Side-chain choices in a minibinder against the PAN2 N-terminal domain

The surface covered by the binder was a stretch of largely hydrophobic β-strands, bordered by loops and by the target's N-terminal segment. The target was a PAN2-PAN3 deadenylation complex catalytic subunit PAN2 N-terminal domain-containing protein from Mucorales, possibly just one domain of it.

Target sequence: MESAWTEVQQICDTNPNKVSPVSALCWDPYHELLWVGNDTGRVCSYYGKGLQKYTSFKAHVDQQIRQIRVTERGVISLSPKSVQMRDRQGLVRWNIR

Starting minibinder, 83 residues: MAEEAEVAMALEILPERRVLRVIFINVPGRPVRVFAREYRASPEELERADSEAEFQRDAEEVLRLYPGRVRIVSRSRRRRRRR

Structure prediction before any mutation:
């Protein structure tokens, strides 16, 4: 039987009962990843068709992620206070401001 | 009464497979969830997949199964591959 919607992932930051609103999305054009940023500064990625959680890191402490841009070398996240680039494994490459 | 759920929507247009894949993120629940659905799509629907107004209406209709209304607060879409 066809179901209307399939649950493919649960969002389990550090507190699965506490929701932080999503504030930015960006498809990764180089890998099968969807990058997600939230109001508390966390960036996560989801891999493949099953949207398996791949990477999660707190990019901008207590700052809304306003924008995510993806490059071949990593993911750039923007918050009110700074712009940061990390590789897809979460290692900081640079941080401005 | 019931408050609107704030979700994010990602759309993946898969023209080679003739599929639209819609993903809703941050859907309320315990724990908070991500749902996805694939739609079989005609060539015309694939051409129209970039219309924001049409996707907002479709998202609201699809998500009406949840208490209250759903509001899309963030979006991203991509066309995965040609042919």
């Amino acid at each position: 039987m066809e179901s209307a919607w399939t649950e493919v992932q649960q969002i389990c930051d550090t507190n699965p009962n506490k929701v932080s609103p999503v504030s930015a999305l960006c498809w990764d054009p180089y890998h099968e990843l969807l990058w997600v940023g939230n109001d508390t500064g966390r960036v996560c990625s989801y891999y493949g068709k099953g949207l398996q959680k791949y990477t999660s890191f707190k990019a901008h402490v207590d700052q809304q992620i306003r924008q995510i841009r993806v490059t071949e070398r990593g993911v750039i996240s923007l918050s009110p206070k700074s712009v940061q680039m990390r590789d897809r494994q979460g290692l900081v490459r640079w941080n401005i401001r | 009464m019931a408050e609107e759920a704030e979700v994010a929507m990602a759309l993946e247009i898969l023209p080679e497979r003739r599929v639209l894949r819609v993903i809703f993120i941050n859907v309320p629940g315990r724990p908070v969830r991500v749902f996805a659905r694939e739609y079989r799509a005609s060539p015309e629907e694939l051409e129209r997949a970039d219309s924001e107004a049409e996707f907002q209406r479709d998202a609201e209709e699809v998500l009406r199964l949840y208490p209250g209304r759903v509001r899309i607060v963030s979006r991203s879409r991509r066309r995965r591959r040609r042919r």

On the target, the strands presented Leu25, Trp27, Leu34 and Leu51, the N-terminal segment offered Trp5, Val8 and Ile11, and the loops added charges at Glu7, Asp28, Glu32 and Lys49. Every structure and change in binding described here was computed, not measured. Each step made replacements in the template, meaning the best binder so far, and was compared with it.

Step 1. The replacements p.Glu6Met and p.Leu11Met both lay in the binder's first strand. Glu6 had no steady contact, while Leu11 made a backbone hydrogen bond to target Trp27. Seemingly, the variant's predicted affinity was much lower than the template's. No reliable pose emerged. Methionine can make the same backbone bond, so the contacts did not explain the loss.

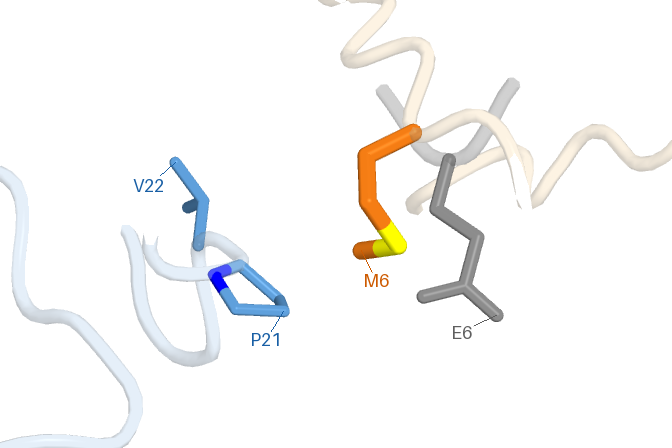
The p.Glu6Met variant laid onto the template's pose near target Pro21 and Val22, with the old side chain gray, the new one orange and target residues blue. Throughout, dashed lines are the polar contacts of just the one model drawn; the text counts only contacts that most of the models share.

Step 2. Also in the first strand, p.Ala10Ile replaced a methyl group that rested against target Trp27 and Leu34. Basically, it pushed predicted binding downward. The binder could not be placed with confidence, perhaps because a branched side chain needed more room than these large neighbors allowed.

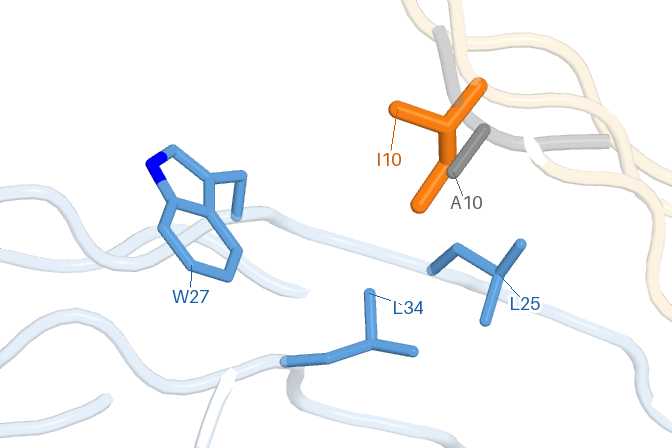
The p.Ala10Ile replacement with target Leu25, Trp27 and Leu34.

Step 3. This step combined p.Val32Ala, in a loop, with p.Arg37Lys, in the third strand. Val32 touched target Ile11 and shared a backbone hydrogen bond with it, and Arg37 lay against target Ala4 and Trp5. For this variant, the computed affinity declined sharply. Its pose was uncertain. Both replacements reduced the surface available for packing, and either might have loosened the hold on the N-terminal segment.

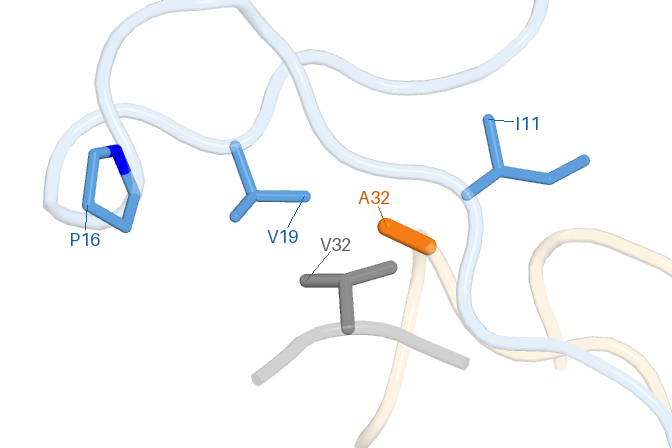
The p.Val32Ala replacement with target Ile11, Pro16 and Val19.

Step 4. Next came p.Ala8Leu and p.Val34Asn. Ala8, in the first strand, touched target Val22 and Leu25. Val34, in the third, paired its backbone with target Val8 and Gln9 and packed against both and Ile11. Binding probably deteriorated, according to the prediction. No dependable pose resulted. A polar amide among hydrophobic neighbors was a plausible cause, although this pair could not isolate it.

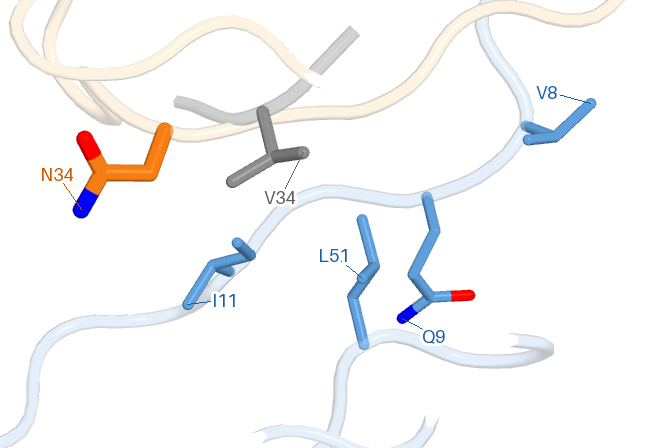
The p.Val34Asn replacement with target Val8, Gln9, Ile11 and Leu51.

Step 5. Here p.Glu12Gln neutralized a first-strand residue lying against target Trp27, and p.Val34His changed the valine beside target Val8 and Ile11. The variant's modelled affinity appeared far lower than the template's. Its placement was unresolved. A bulky polar ring may have suited the valine's site poorly, but the glutamine could also have contributed.

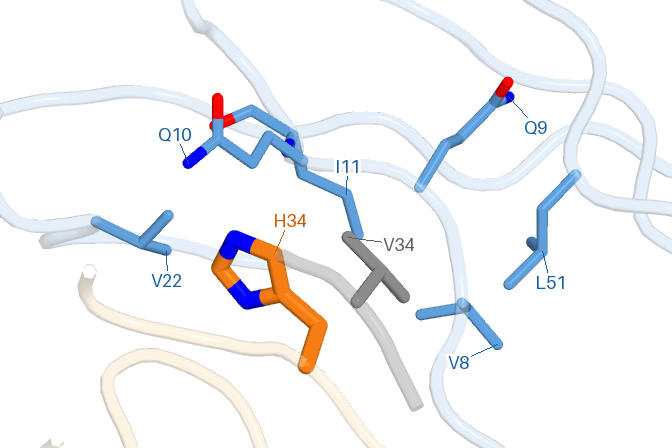
The p.Val34His replacement with target Val8, Gln9, Gln10, Ile11, Val22 and Leu51.

Step 6. The replacement p.Pro31Val altered a loop residue touching target Gln10, and p.Val62Phe altered a second-helix residue touching target Trp5. In essence, the pair pushed expected binding down. No trustworthy pose was found. Losing proline may have loosened the loop, or phenylalanine may have crowded the tryptophan.

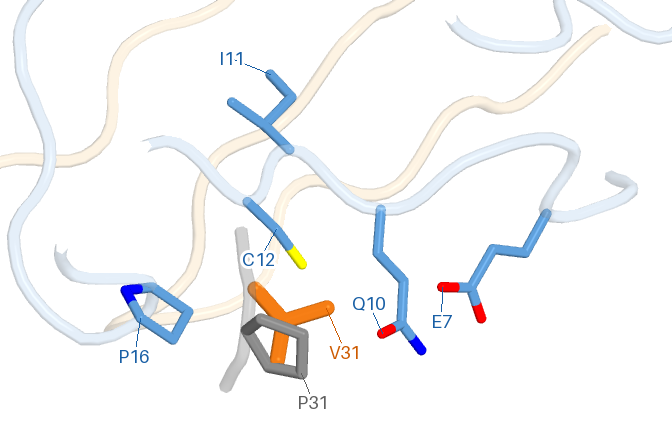
The p.Pro31Val variant laid onto the template's pose near target Gln10, Ile11 and Cys12.

Step 7. In the third strand, p.Phe35Met replaced a ring that packed against target Thr6 and Glu7. The predicted affinity held roughly steady, and the template was retained. Met35 kept those neighbors and also reached target Trp5, while binder Val32 and Ala36 lost their packing on target Ile11 and Val8, respectively. Gains and losses may have cancelled, and an aromatic ring seemed dispensable here.

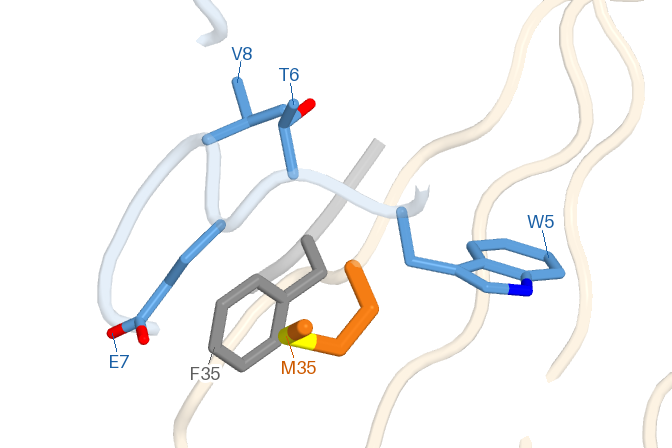
The p.Phe35Met replacement with target Trp5, Thr6, Glu7 and Val8.

Step 8. This step paired p.Glu12Gln with p.Val62Phe, at positions that touched target Trp27 and Trp5, respectively. Computed binding probably deteriorated, and by a wide margin. The pose was unreliable. Disturbing the contacts at both tryptophans may have been costly, but neither replacement had yet been tested alone.

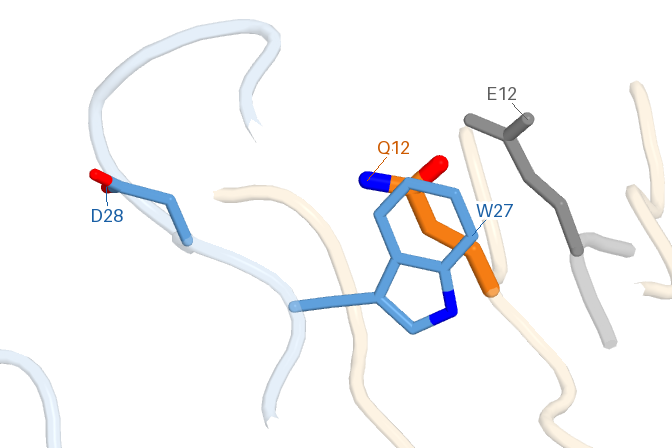
The p.Glu12Gln replacement with target Trp27 and Asp28.

Step 9. In the second strand, p.Ile25Phe enlarged a residue that only grazed target Ile11, Val22, Leu25, Leu34 and Val36. Seemingly, predicted affinity was lower than the template's. No convincing pose remained. The patch was hydrophobic, but a rigid ring projecting from this position may have had the wrong shape or angle to fill it.

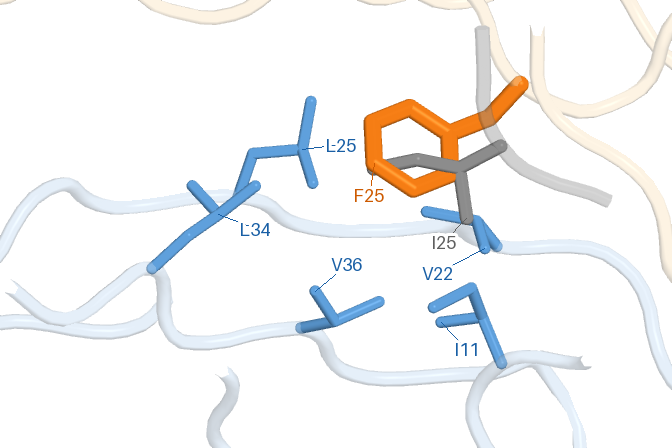
The p.Ile25Phe replacement with target Ile11, Val22, Leu25, Leu34 and Val36.

Step 10. The replacement p.Val34Thr exchanged a methyl for a hydroxyl in the side chain that packed against target Val8, Gln9 and Ile11. Basically, it pushed modelled binding downward. The binder's position became uncertain. Because threonine nearly matches valine in shape, polarity was the likely problem, a reading consistent with the asparagine and histidine variants.

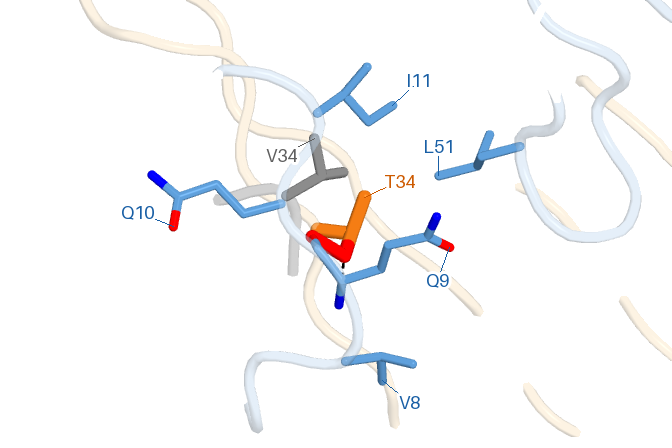
The p.Val34Thr replacement with target Val8, Gln9, Gln10, Ile11 and Leu51.

Step 11. In the fifth strand, p.Arg78Leu replaced an arginine that lay against target Trp27 and hydrogen-bonded to the backbone of target Asp28. The predicted affinity improved greatly, and this variant became the template. Leu78 gave up the hydrogen bond but packed against Trp27 and Pro29, whose rings probably suited a compact nonpolar partner. Elsewhere, binder Asn26 gained contacts with target Pro21 and Val22, and binder Arg21 bonded to the backbone of target Gly48. The backbone bonds to target Gln9 and Ile11 were lost.

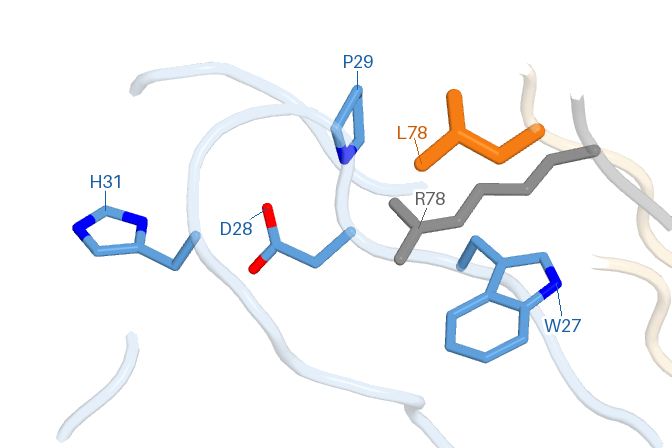
The p.Arg78Leu replacement with target Trp27, Asp28, Pro29 and His31.

Step 12. The replacement p.Leu20Arg put a charge at a second-strand position that had no steady target contact. Binding probably deteriorated severely, as modelled. Arg20 hydrogen-bonded to the backbone of target Gly48, but the pose shifted: binder Ala8 and Ala10 left target Leu25, and Ala10 also left Leu34. In this arrangement the arginine formed no salt bridge with the target, and its new bond apparently did not repay the lost packing.

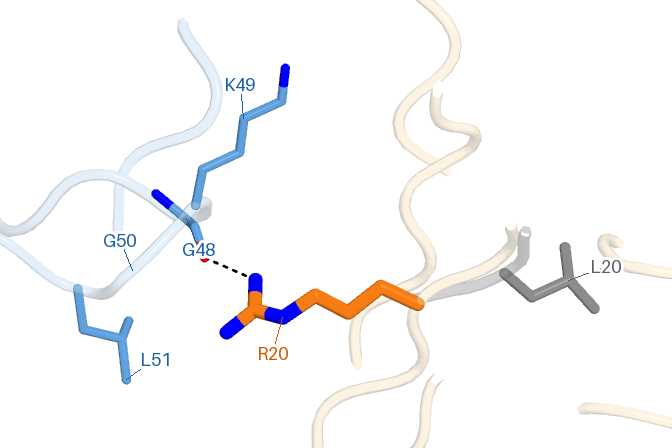
The p.Leu20Arg replacement, with the old binder laid onto the new pose, near target Gly48, Lys49, Gly50 and Leu51.

Step 13. This step joined p.Glu12Ser, at the contact with target Trp27, to p.Arg37Tyr, at the contact with target Ser3, Ala4 and Trp5. The variant's computed affinity seemed much lower than the template's. Ser12 only brushed Trp27, and Tyr37 kept Ala4 and Trp5 but lost Ser3. The pose moved, taking binder Ala10 off target Trp27 and Leu34, and binder Ala8 off target Leu25. Serine may have been too short to cover the tryptophan, though the tyrosine's share was unknown.

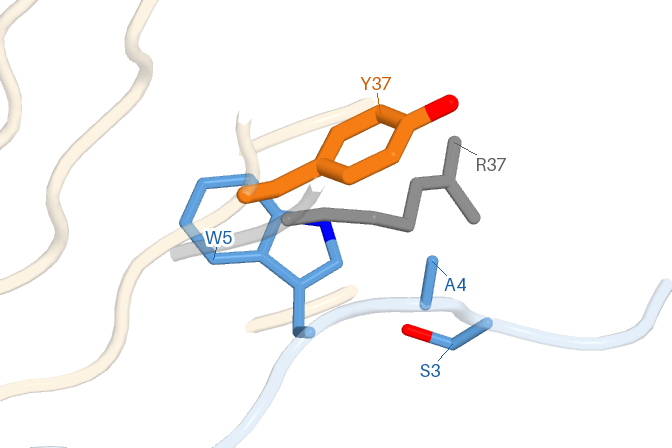
The p.Arg37Tyr replacement with target Ser3, Ala4 and Trp5.

Step 14. Next, p.Ala10Met accompanied p.Arg80Leu. Ala10 sat against target Leu25, Trp27 and Leu34, while Arg80, in the fifth strand, hydrogen-bonded to the backbone of target Asp28. Together they pushed predicted binding steeply downward. No credible pose was obtained. Crowding at position 10 would fit the isoleucine result, but losing the arginine's hydrogen bond could also have mattered.

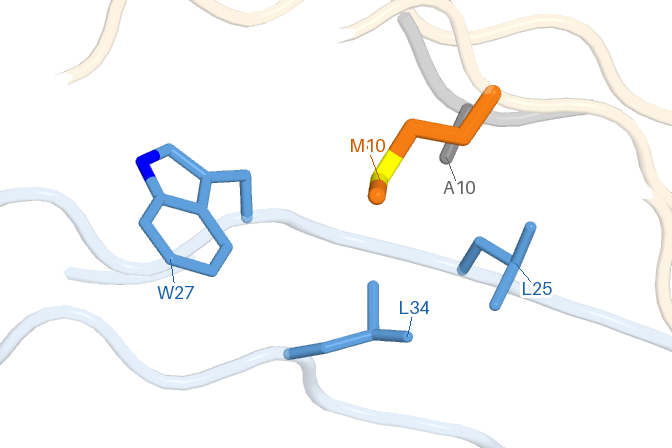
The p.Ala10Met replacement with target Leu25, Trp27 and Leu34.

Step 15. Here p.Ala8Leu was combined with p.Arg79Val. Ala8 touched target Leu25, and Arg79, in the fifth strand, had no steady contact. The expected affinity improved, and both replacements entered the template. Leu8 spread across target Val22, Ala24 and Leu25, while Val79 stayed clear of the target. Binder Ala10 and Ser74 lost their contacts with Leu25. The leucine's added hydrophobic coverage was a plausible cause, but valine favors strands and may have steadied the binder. The result also cast more suspicion on the asparagine in step 4.

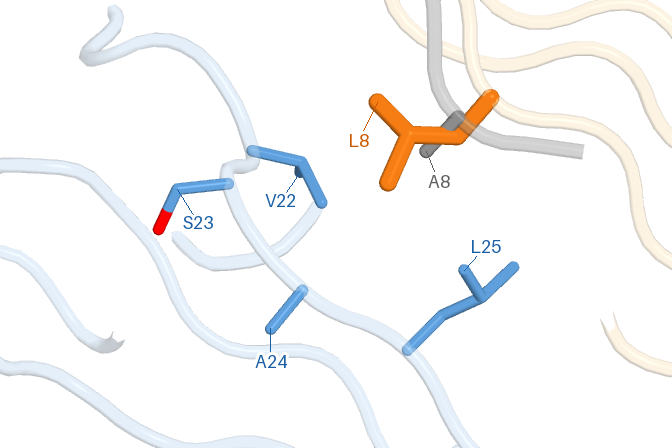
The p.Ala8Leu replacement with target Val22, Ser23, Ala24 and Leu25.

Step 16. Now p.Glu12Gln was tested alone, on the glutamate lying against target Trp27. Predicted binding probably deteriorated. Gln12 still touched Trp27, but the pose shifted. Binder Arg21 gained a salt bridge with target Glu32, while binder Ala10, Ile23 and Asn26 lost packing on target Leu34, Leu51 and Pro21, respectively. The local contacts did not explain the shift, but simply removing the negative charge appeared to bring no benefit.

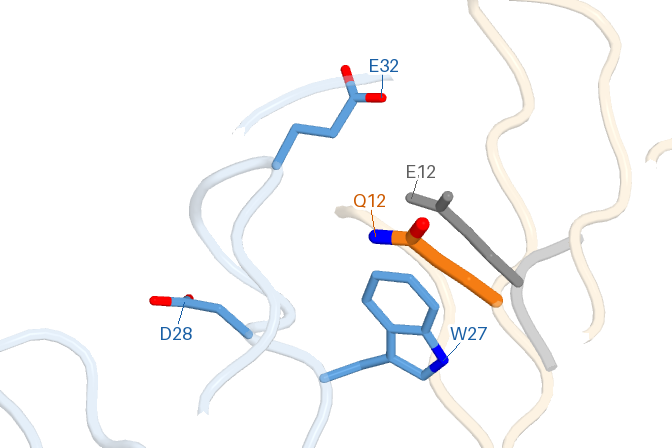
The p.Glu12Gln replacement with target Trp27, Asp28 and Glu32.

Step 17. This step combined p.Glu12Arg, at the contact with target Trp27, and p.Leu20Arg, where leucine had no steady partner. Seemingly, the variant's predicted affinity was higher, and it became the template. In a shifted pose, Arg12 kept Trp27 and hydrogen-bonded to the backbone of target Asp28 and His31. Arg20 packed against target Trp27, Gly48 and Lys49 and formed a salt bridge with target Glu32. Binder Val22 moved from target Trp5 to Leu34 and Leu51. Arginine plausibly suited this acidic rim because it can lie along a ring and donate hydrogen bonds beyond it. Since p.Leu20Arg had fared badly alone on an earlier template, its usefulness may have depended on Arg12 or on the step 15 replacements. Arg12 was never tested alone.

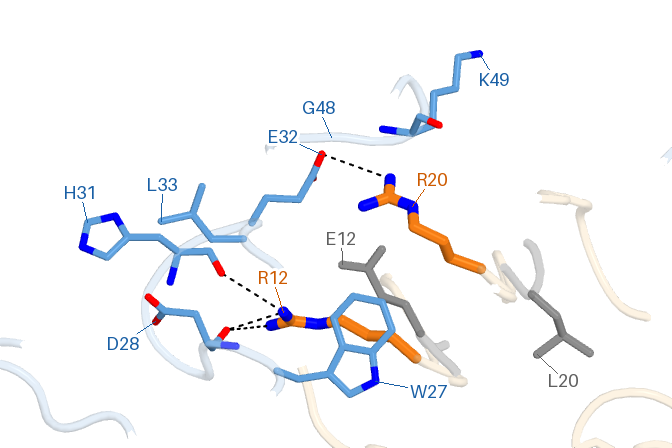
The p.Glu12Arg and p.Leu20Arg replacements with target Trp27, Asp28, His31, Glu32, Gly48 and Lys49.

The best design overall came from step 17 and carried p.Ala8Leu, p.Glu12Arg, p.Leu20Arg, p.Arg78Leu and p.Arg79Val. It had a confidently modelled interface and was predicted to bind far better than the starting design.

Final sequence: MAEEAEVLMALRILPERRVRRVIFINVPGRPVRVFAREYRASPEELERADSEAEFQRDAEEVLRLYPGRVRIVSRSRLVRRRR

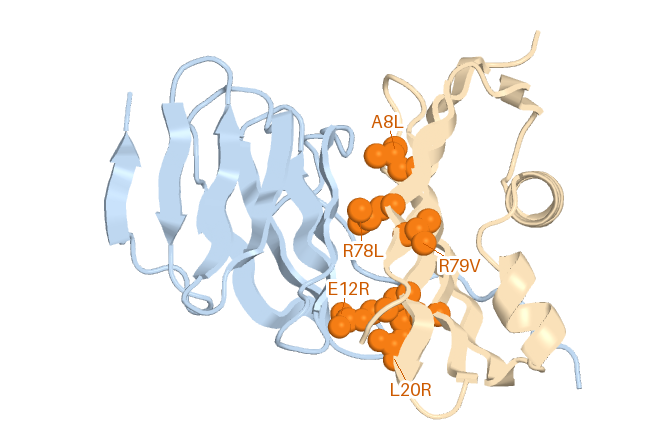
The whole final complex, with the target pale blue, the binder pale orange and the side chains that differ from the start as orange spheres.

The predictions favored a binder that surrounded target Trp27. Nonpolar leucine at binder position 78 gave the clearest gain from a single replacement. Small Ala10, the backbone of Leu11 and the long side chain of Arg80 completed that site, together with Arg12 and Arg20, which were favored as a pair reaching the target's Asp28 to Glu32 loop. The neighboring hydrophobic surface took nonpolar side chains from binder Leu8, Val22 and Phe24, the last covering the patch that Ile25 had once grazed.

Along the target's N-terminal segment, the predictions favored backbone pairing through binder Val34 and Ala36, with a nonpolar side chain at 34 and either phenylalanine or methionine at 35. Binder Arg33 formed a salt bridge with target Glu7, and binder Arg21, Ile23, Arg37 and Val62 gathered around target Trp5.

The predictions argued against extra bulk at binder position 10, phenylalanine at 25, polar side chains at 34, glutamine at 12, and arginine at 20 introduced by itself. Serine at 12 and the replacements at 6, 11, 31, 32, 37, 62 and 80 appeared only in unfavorable pairs, so they warranted caution without being individually ruled out.